# Fitting a minibinder to a hydroxyacylglutathione hydrolase family protein

A tryptophan, the only one in the target sequence, sits on a strand at the site studied here. The target is a hydroxyacylglutathione hydrolase family protein from Bacillota, possibly just one domain of it, and the binder is an 89-residue miniprotein.

Target: MMEINPVKAFSDNYIWVMEEGAEAVIVDPGEAGDVLAYLDKKALNLTAILLTHKHDDHIGGVRKILEKYPETPIFGPVETTDLATQVVKEGDTFNLFGKEVKVFKTAGHTEEHISFLIEDVLFSGDALFSGGCGRVFTGDYQAQYDALQKFNQL

Starting binder: MELIEEVKIGNYAARLLKFDDGSYLVDIAEVRDGKIVAVANARPIPKDASEEERERVYREALERLRSRGFKDRKDFLRAQIEFFFEQLQ

This is the structural model for those sequences.
């Protein structure tokens, strides 16, 4: 059974860790230190990194994490192509923990922002920001509306 | 990370979590066999927030748990999206 736990990053962010058995997948690691300590403390083997968008507070820890886990696949949108080993887009699917992951383009916050859905658990990055401060940095409010409509159809 | 408060109704819980930096997280979680398998209503609370603000955010999560209810995982996902839209208003 896949479980989900938060690791604090910066003053206002979380790295969400998906865990099943001794395997872990992390989402948007903006920092490396605390999530590496978490993985070590729980004896978890990192099997993938998921990136929703290109902002530094979501990607900033990736390179240091790869120093310890150099073979880790990284799934991310085209705007993260300098880090992603697997560039994914709207409608793509792949497997984590033997479970299907669905990719949705949920632009607005950034131009190529994506969200991931696995086991009816949604990892929406900053497209559906729970802190109440969703910003449309692109100014493309139609894209944000379209993203919200995708969430409503889930 | 330390669980400070929890109210569980069926397989769903309103939770108040404290992190080592003194900040908190309030959420509503689906719990199966003692494990968190899904999360909704995740509200970060910075370390400089008042105790009153922390209590208010937790009470809101608890009210949502008590009044909305959740039939299954799919309904829980729908509720997560509903709660986000309510927050935008």
């Amino acid at each position: 059974m896949m479980e989900i736990n938060p690791v604090k990053a910066f003053s206002d962010n979380y790295i969400w860790v998906m865990e099943e058995g001794a395997e872990a997948v992390i989402v948007d690691p903006g920092e490396a230190g605390d999530v590496l300590a978490y993985l070590d403390k729980k004896a978890l083997n990192l099997t993938a990194i998921l990136l929703t968008h290109k902002h530094d507070d979501h990607i900033g820890g990736v390179r240091k994490i790869l120093e310890k886990y150099p073979e880790t696949p990284i799934f991310g949108p085209v705007e993260t192509t300098d880090l992603a080993t697997q560039v994914v887009k709207e409608g793509d699917t792949f497997n984590l923990f033997g479970k299907e992951v669905k990719v949705f383009k949920t632009a607005g916050h950034t131009e190529e922002h994506i969200s991931f859905l696995i086991e009816d658990v949604l990892f929406s990055g900053d497209a559906l920001f729970s802190g109440g401060c969703g910003r449309v940095f692109t100014g493309d409010y139609q894209a944000q509306y379209d993203a919200l409509q995708k969430f409503n159809q889930l | 990370m330390e669980l400070i408060e929890e109210v569980k109704i069926g397989n769903y819980a309103a939770r108040l979590l404290k992190f080592d930096d003194g900040s908190y997280l309030v959420d509503i979680a689906e719990v199966r066999d003692g494990k968190i398998v899904a999360v909704a209503n995740a509200r970060p609370i910075p370390k400089d927030a008042s105790e009153e603000e922390r209590e208010r955010v937790y009470r809101e999560a608890l009210e949502r748990l008590r009044s909305r209810g959740f039939k299954d995982r799919k309904d829980f996902l729908r509720a997560q999206i509903e709660f986000f839209f309510e927050q935008l208003q």

All structures and effects below are unverified predictions, computed rather than measured. Each step mutates the parent, meaning the best binder so far, and is judged against it. Mutated positions always belong to the binder.

## Step 1

What does Ala42→Glu/Arg73→Met/Phe85→Val do to the starting binder?

Prediction: It is strongly deleterious. No reliable pose emerges. In the parent's second helix, Arg73 hydrogen-bonds to the backbone of target Glu119, and Phe85 rests on target Leu148 and Asn152. Methionine cannot make that bond and valine covers less surface, so either could contribute, as could the new charge on strand 5.

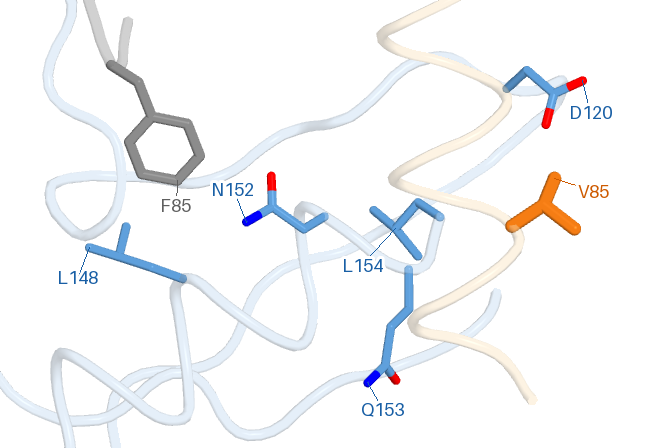
Phe85→Val overlaid on the parent's pose near target Leu148 and Asn152, with the old side chain gray, the new one orange and target residues blue. Dashes in these pictures mark polar contacts in a single prediction; some don't hold up in repeat predictions, and the text doesn't count them.

## Step 2

How does Leu25→Arg/Ala42→Val/Phe85→Trp compare?

Prediction: It ranks far lower. Its placement is uncertain. Leu25, on strand 3, lies against target Tyr14, and arginine brings charge to this greasy contact. Valine adds branching where the backbone of Ala42 bonds to target Ser130, while tryptophan enlarges the helix contact. Their effects cannot be separated.

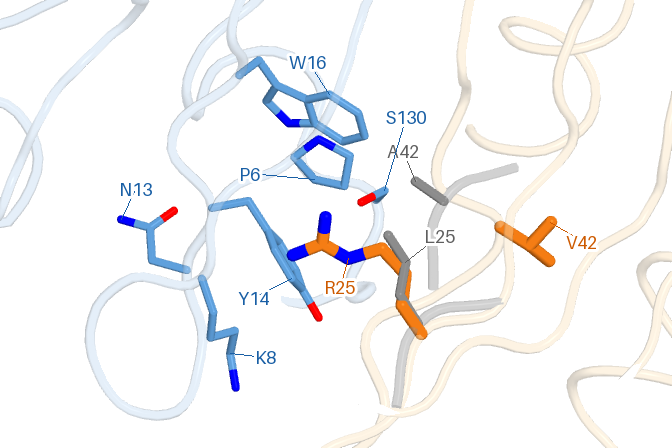
Leu25→Arg and Ala42→Val overlaid on the parent's pose near target Tyr14, Trp16 and Ser130.

## Step 3

What follows from three aromatic substitutions, Arg32→Trp/Ala42→Tyr/Phe85→Tyr?

Prediction: The variant ranks lower. Trp32 still touches target Met1. Tyr42 keeps the backbone bond to target Ser130 and adds packing there and on Trp16. Tyr85 retains its partners and gains a hydrogen bond to the backbone of target Leu148. These contacts do not explain the decline, though burying hydroxyl groups can carry a cost.

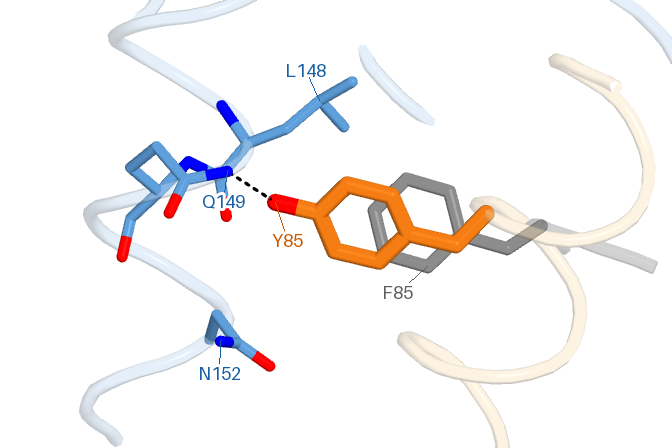
Phe85→Tyr beside target Leu148, Gln149 and Asn152.

## Step 4

What is the effect of Asp27→Phe/Lys35→Arg/Ile81→Lys?

Prediction: Predicted affinity is much lower. The complex has no dependable arrangement. Asp27 has no lasting target contact in the parent, and arginine preserves the positive charge beside target Glu3. The likeliest problem is in helix 2, where a charged lysine replaces the isoleucine resting on target Phe151.

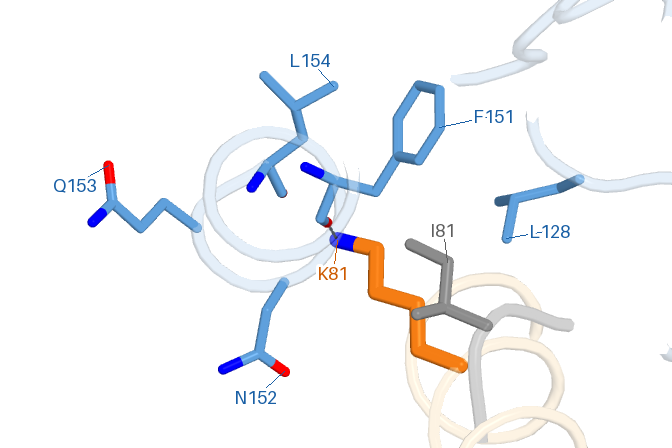
Ile81→Lys with target Leu128, Phe151 and Leu154.

## Step 5

How does the binder respond to Tyr24→Leu/Leu77→Ala/Ile81→Thr?

Prediction: Its rank falls steeply. The binder shifts: position 77 leaves target Asp120 and Leu122 for Gly139, and position 81 leaves target Phe151 to graze Asp140, Ala143 and Gln144. Binder Phe85 loses its partners, while new contacts form around target Thr138. Position 24 still only brushes target Tyr14. Shrinking two hydrophobic helix residues probably removes what holds the helix in place.

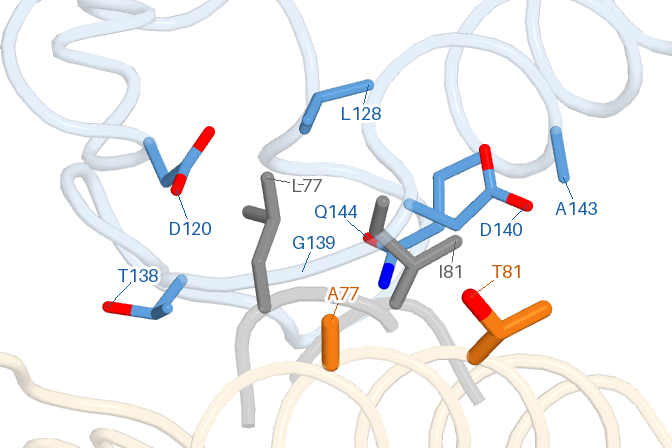
Leu77→Ala and Ile81→Thr with target Thr138, Gly139, Asp140 and Gln144.

## Step 6

What about the chemically conservative Lys35→Arg/Val37→Ile/Ile81→Val?

Prediction: This set is predicted to be highly deleterious. No trustworthy pose is found. In the parent, strand 4 residues Lys35 and Val37 meet target Glu3 and Met1. Valine at 81 offers one carbon less to target Phe151, which may matter, but the old contacts do not readily explain so large a loss.

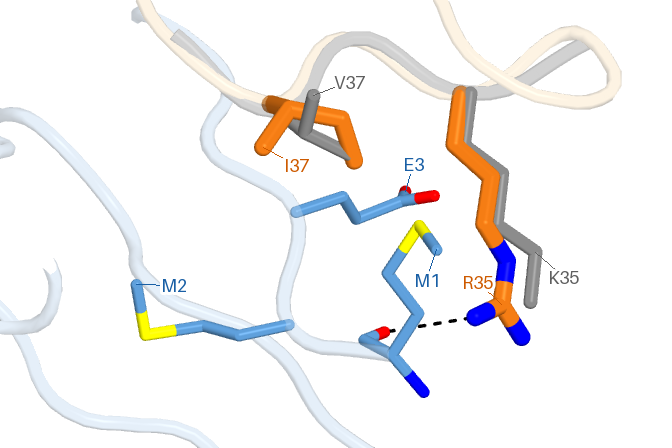
Val37→Ile and Lys35→Arg near target Met1, Met2 and Glu3.

## Step 7

Where does Leu25→Asn/Lys35→Leu/Ala38→Ser rank?

Prediction: Far below the parent. The docking is unresolved. Asparagine puts a polar amide against target Tyr14, leucine removes the positive charge near target Glu3, and serine adds a hydroxyl where Ala38 skims target Ile4 and Val121. Each could be a poorer chemical match.

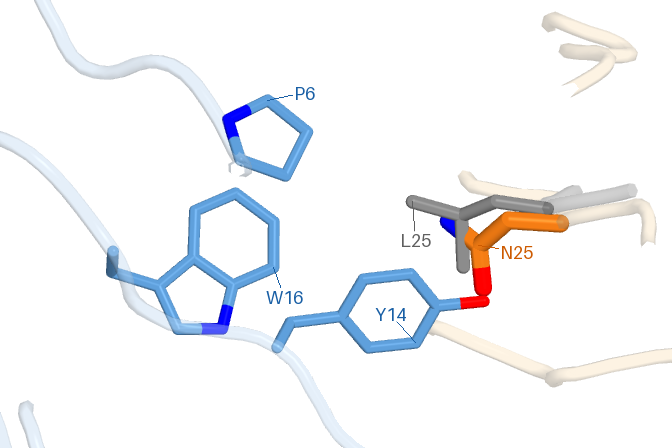
Leu25→Asn overlaid on the parent's pose near target Pro6, Tyr14 and Trp16.

## Step 8

What happens when strand 5 receives Ala42→Lys/Arg43→Ala/Pro44→Ala?

Prediction: Predicted affinity drops sharply. The binder finds no convincing position. Pro44 normally packs against target Tyr14, and its ring also restrains the backbone. Replacing it may loosen the stretch that bonds to target Ser130, although both neighbouring positions change too.

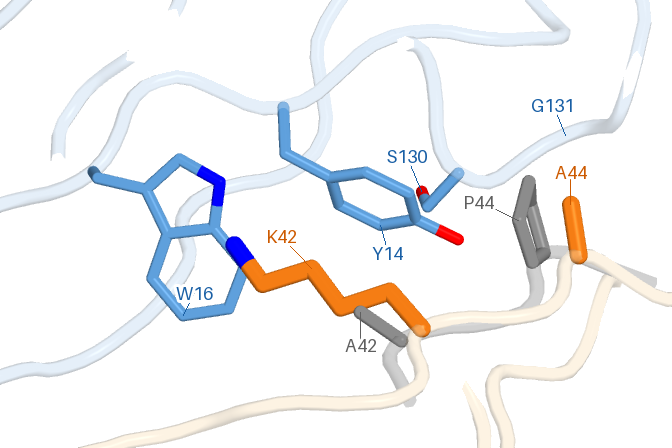
Pro44→Ala and Ala42→Lys overlaid on the parent's pose near target Tyr14, Trp16 and Ser130.

## Step 9

How does Leu25→Phe/Ala42→Val/Arg73→Lys fare?

Prediction: It ranks much lower. The interface cannot be placed with confidence. Phenylalanine keeps position 25 hydrophobic but changes its shape against target Tyr14. Lysine keeps the charge at 73 but may miss the backbone of target Glu119. Valine at 42, shared with step 2, is also a suspect.

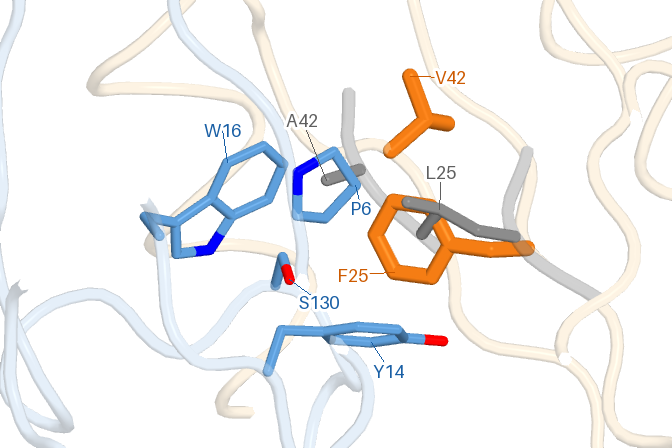
Leu25→Phe and Ala42→Val overlaid on the parent's pose near target Tyr14, Trp16 and Ser130.

## Step 10

What does Lys74→Arg do alone in helix 2?

Prediction: It is predicted to be neutral. Arginine keeps the hydrogen bond to the backbone of target Leu154 and adds a salt bridge to target Asp120. Charge pairs must compete with water, which may explain the lack of gain. The starting binder remains the parent.

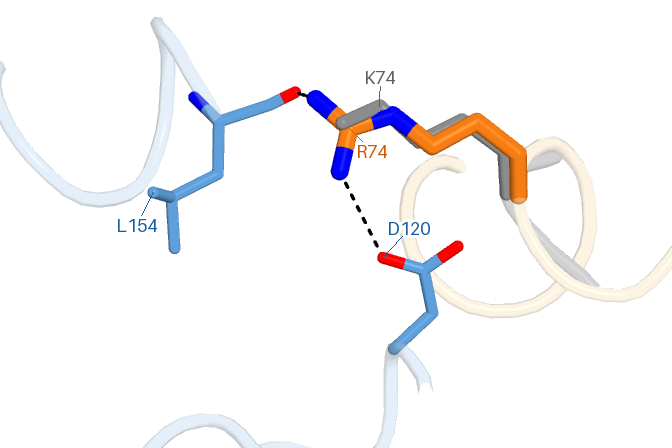
Lys74→Arg with target Asp120 and Leu154.

## Step 11

What is the result of Tyr24→Phe/Lys74→Arg/Phe84→Ala?

Prediction: The combination is beneficial, and it becomes the parent. Ala84 keeps contact with target Leu128 but gives up Phe129 and Leu148. Arg74 bridges to target Asp120 and now also packs on Leu154, binder Arg43 reaches target Gly131, and Phe24 hardly meets the target.

Since Lys74→Arg alone is neutral, the gain probably needs at least one of the other mutations. Removing the ring at 84 may let the helix settle more comfortably.

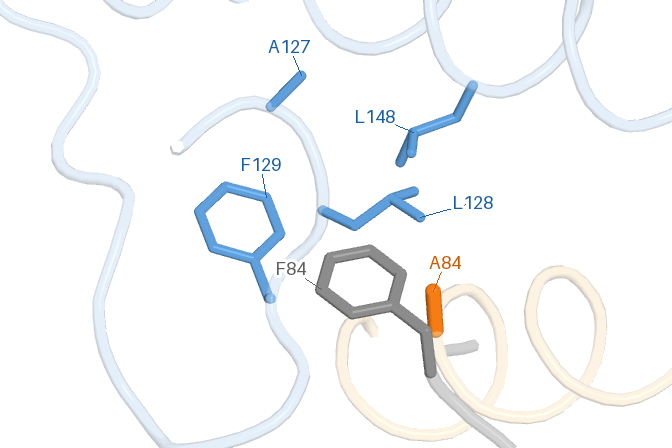
Phe84→Ala beside target Leu128, Phe129 and Leu148.

## Step 12

What does Leu17→Met/Val39→Phe/Ile81→Asn do to this parent?

Prediction: It is strongly deleterious. No clear pose results. Leu17 only grazes target Pro6, but a ring at 39 could crowd target Trp16, and asparagine is a polar partner for target Phe151. Replacements of Ile81 consistently accompany large losses, suggesting that both its size and its hydrophobicity matter.

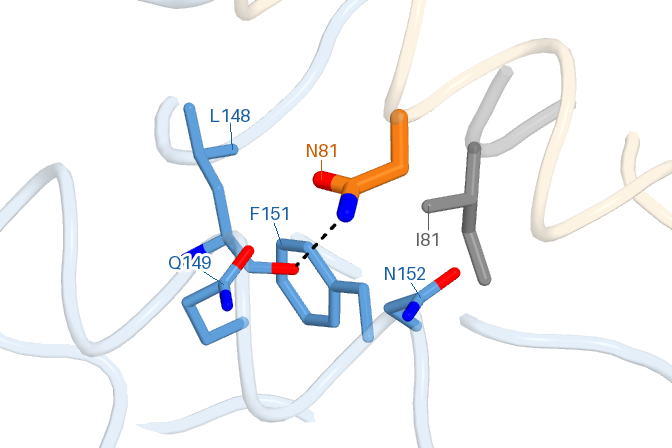
Ile81→Asn near target Leu148, Phe151 and Asn152.

## Step 13

How do the hydrophobic exchanges Phe19→Leu/Leu25→Val/Leu77→Phe perform?

Prediction: Together they rank far lower. The binding arrangement is uncertain. Phe19, on strand 2, covers target Pro6, Lys8 and Tyr14, and Leu25 shares Pro6 and Tyr14. Shrinking both may leave a gap, while phenylalanine at 77 may fit poorly against target Asp120 and Leu122.

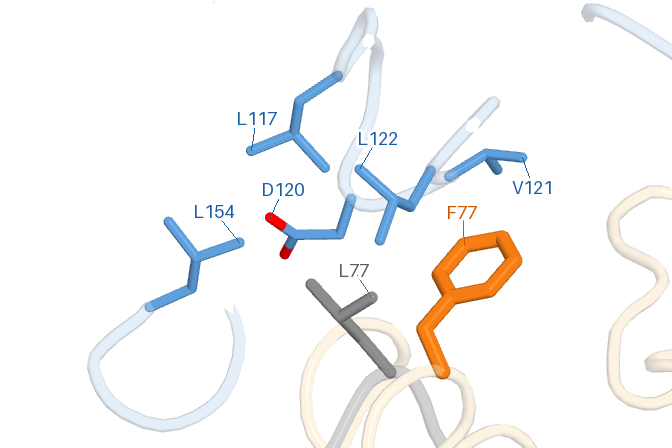
Leu77→Phe overlaid on the parent's pose near target Leu117, Asp120 and Leu122.

## Step 14

What comes of Met1→Val/Leu25→Pro/Arg74→Trp?

Prediction: Predicted affinity is far lower. No pose can be trusted. Valine shortens a side chain that touches target Pro6, and tryptophan cannot form the salt bridge to target Asp120. Proline lacks a backbone NH and may also distort strand 3.

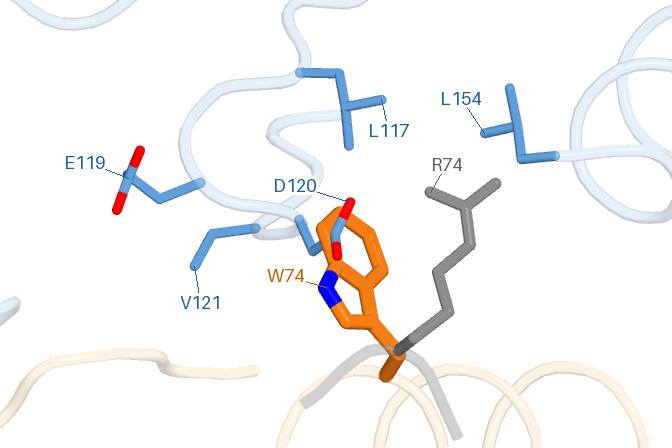
Arg74→Trp overlaid on the parent's pose near target Asp120 and Leu154.

## Step 15

How does Asp21→Thr/Arg43→Lys/Leu88→Phe compare with the parent?

Prediction: It ranks about level, and the parent is kept. Phe88 extends the helix contact from target Leu148 to Gln144 and Tyr145, while binder Ala42 and Leu77 pick up target Trp16 and Leu117. However, target Lys8 loses its salt bridge from loop position 21 and its hydrogen bond from binder Ser23. Lys43 lets go of the target, and binder Phe19 leaves target Tyr14. Gains and losses plausibly cancel.

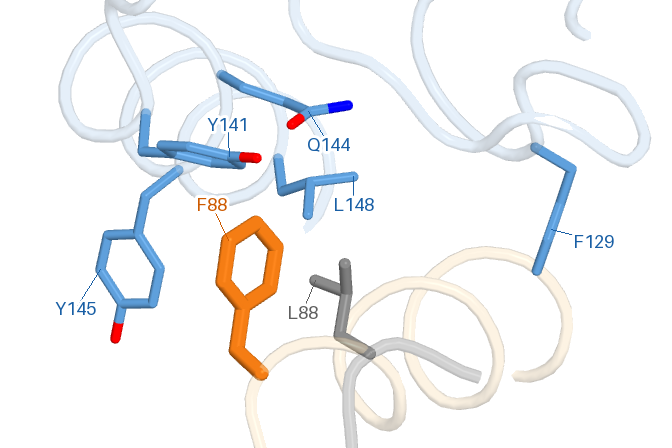
Leu88→Phe beside target Gln144, Tyr145 and Leu148.

## Step 16

What effect does Lys35→Arg/Ala42→Phe/Arg73→Leu have?

Prediction: A strongly deleterious one. The binder's location is unresolved. Leucine cannot reproduce the Arg73 hydrogen bond to target Glu119. Phenylalanine may disturb the parent's backbone pairing between Ala42 and target Gly131, though tyrosine docks at this position in step 3, so size alone is an incomplete explanation. Arginine at 35 may also contribute.

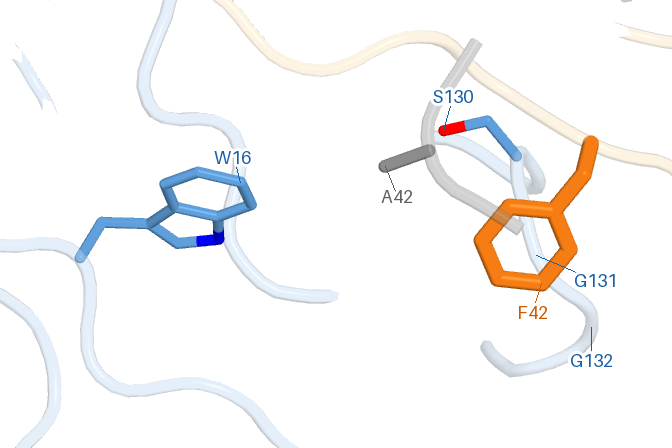
Ala42→Phe overlaid on the parent's pose near target Trp16, Ser130 and Gly131.

## Step 17

What does Gln80→Lys do alone in helix 2?

Prediction: Predicted affinity is higher, and the mutation is carried forward. Glutamine only brushes target Leu122, whereas lysine packs against it, presumably using its hydrocarbon stem. Binder Val39, Phe85 and Gln87 gain contacts with target Ile4, Leu128 and Ser130, respectively, while Arg43 leaves target Gly131. The benefit belongs to this mutation, but may partly reflect that wider adjustment.

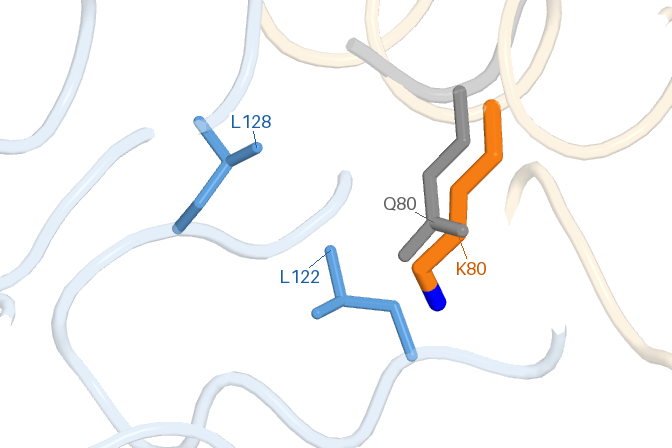
Gln80→Lys beside target Leu122 and Leu128.

## Step 18

What follows from Ile36→Ala/Val37→Leu/Arg43→Ile?

Prediction: The variant ranks higher and becomes the parent. Ala36 preserves the backbone pairing with target Ile4, which needs no large side chain. The longer Leu37 reaches target Glu3 as well as Met1, and binder Leu25 gains target Trp16. Contact with target Ser130 fades at position 43 and is lost at binder Gln87. Closer packing along the strands may explain the gain, but no single mutation can be credited.

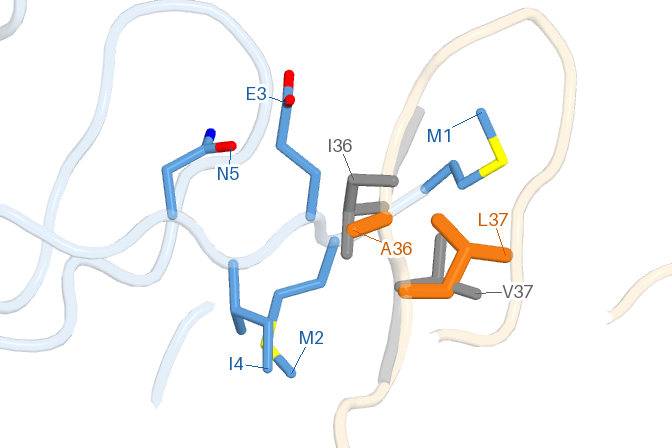
Val37→Leu and Ile36→Ala along target Met1, Glu3 and Ile4.

## The resulting binder

The best design comes from step 18 and carries Tyr24→Phe/Ile36→Ala/Val37→Leu/Arg43→Ile/Lys74→Arg/Gln80→Lys/Phe84→Ala. It ranks far above the start, and its interface is predicted with confidence.

Final binder: MELIEEVKIGNYAARLLKFDDGSFLVDIAEVRDGKALAVANAIPIPKDASEEERERVYREALERLRSRGFKDRRDFLRAKIEFAFEQLQ

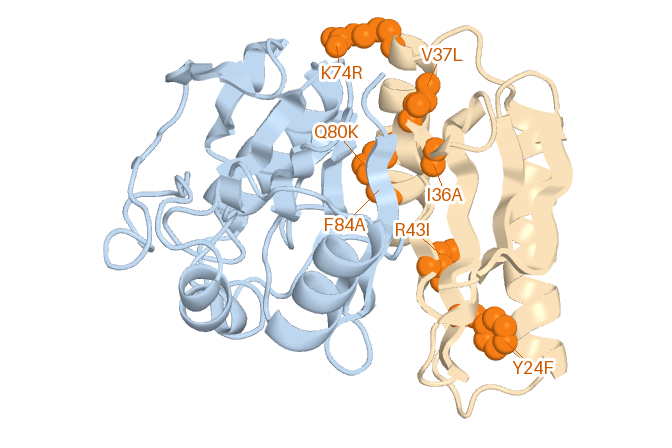
The whole final complex, with the target pale blue, the binder pale orange and side chains that differ from the start as orange spheres.

## What this target wants

Along the binder's sheet, the predictions favor hydrophobic Phe19, Leu25, Val39 and Pro44 over the target patch formed by Pro6, Tyr14 and Trp16. Binder Asp21 and Ser23 supply polar partners for target Lys8, and Lys35 and Leu37 meet the target's N-terminal end. Positions 36 and 42 bond through their backbones to target Ile4 and Ser130, and alanine serves at both.

Along helix 2, they favor Leu77, Ile81 and Phe85 against target Leu122, Phe151 and Leu148, with lysine at 80 and room for a small residue at 84. Binder Arg73 and Arg74 provide hydrogen-bond donors for the backbone of target Glu119 and Leu154.

The predictions disfavor charged or polar residues at binder positions 25 and 81, and even hydrophobic replacements there accompany large losses. Variants that replace Lys35, Ala42, Arg73, Leu77 or Phe85 also rank lower. These warnings all come from combined mutations, so each is tentative for any one position. Extra contacts alone do not ensure higher predicted affinity.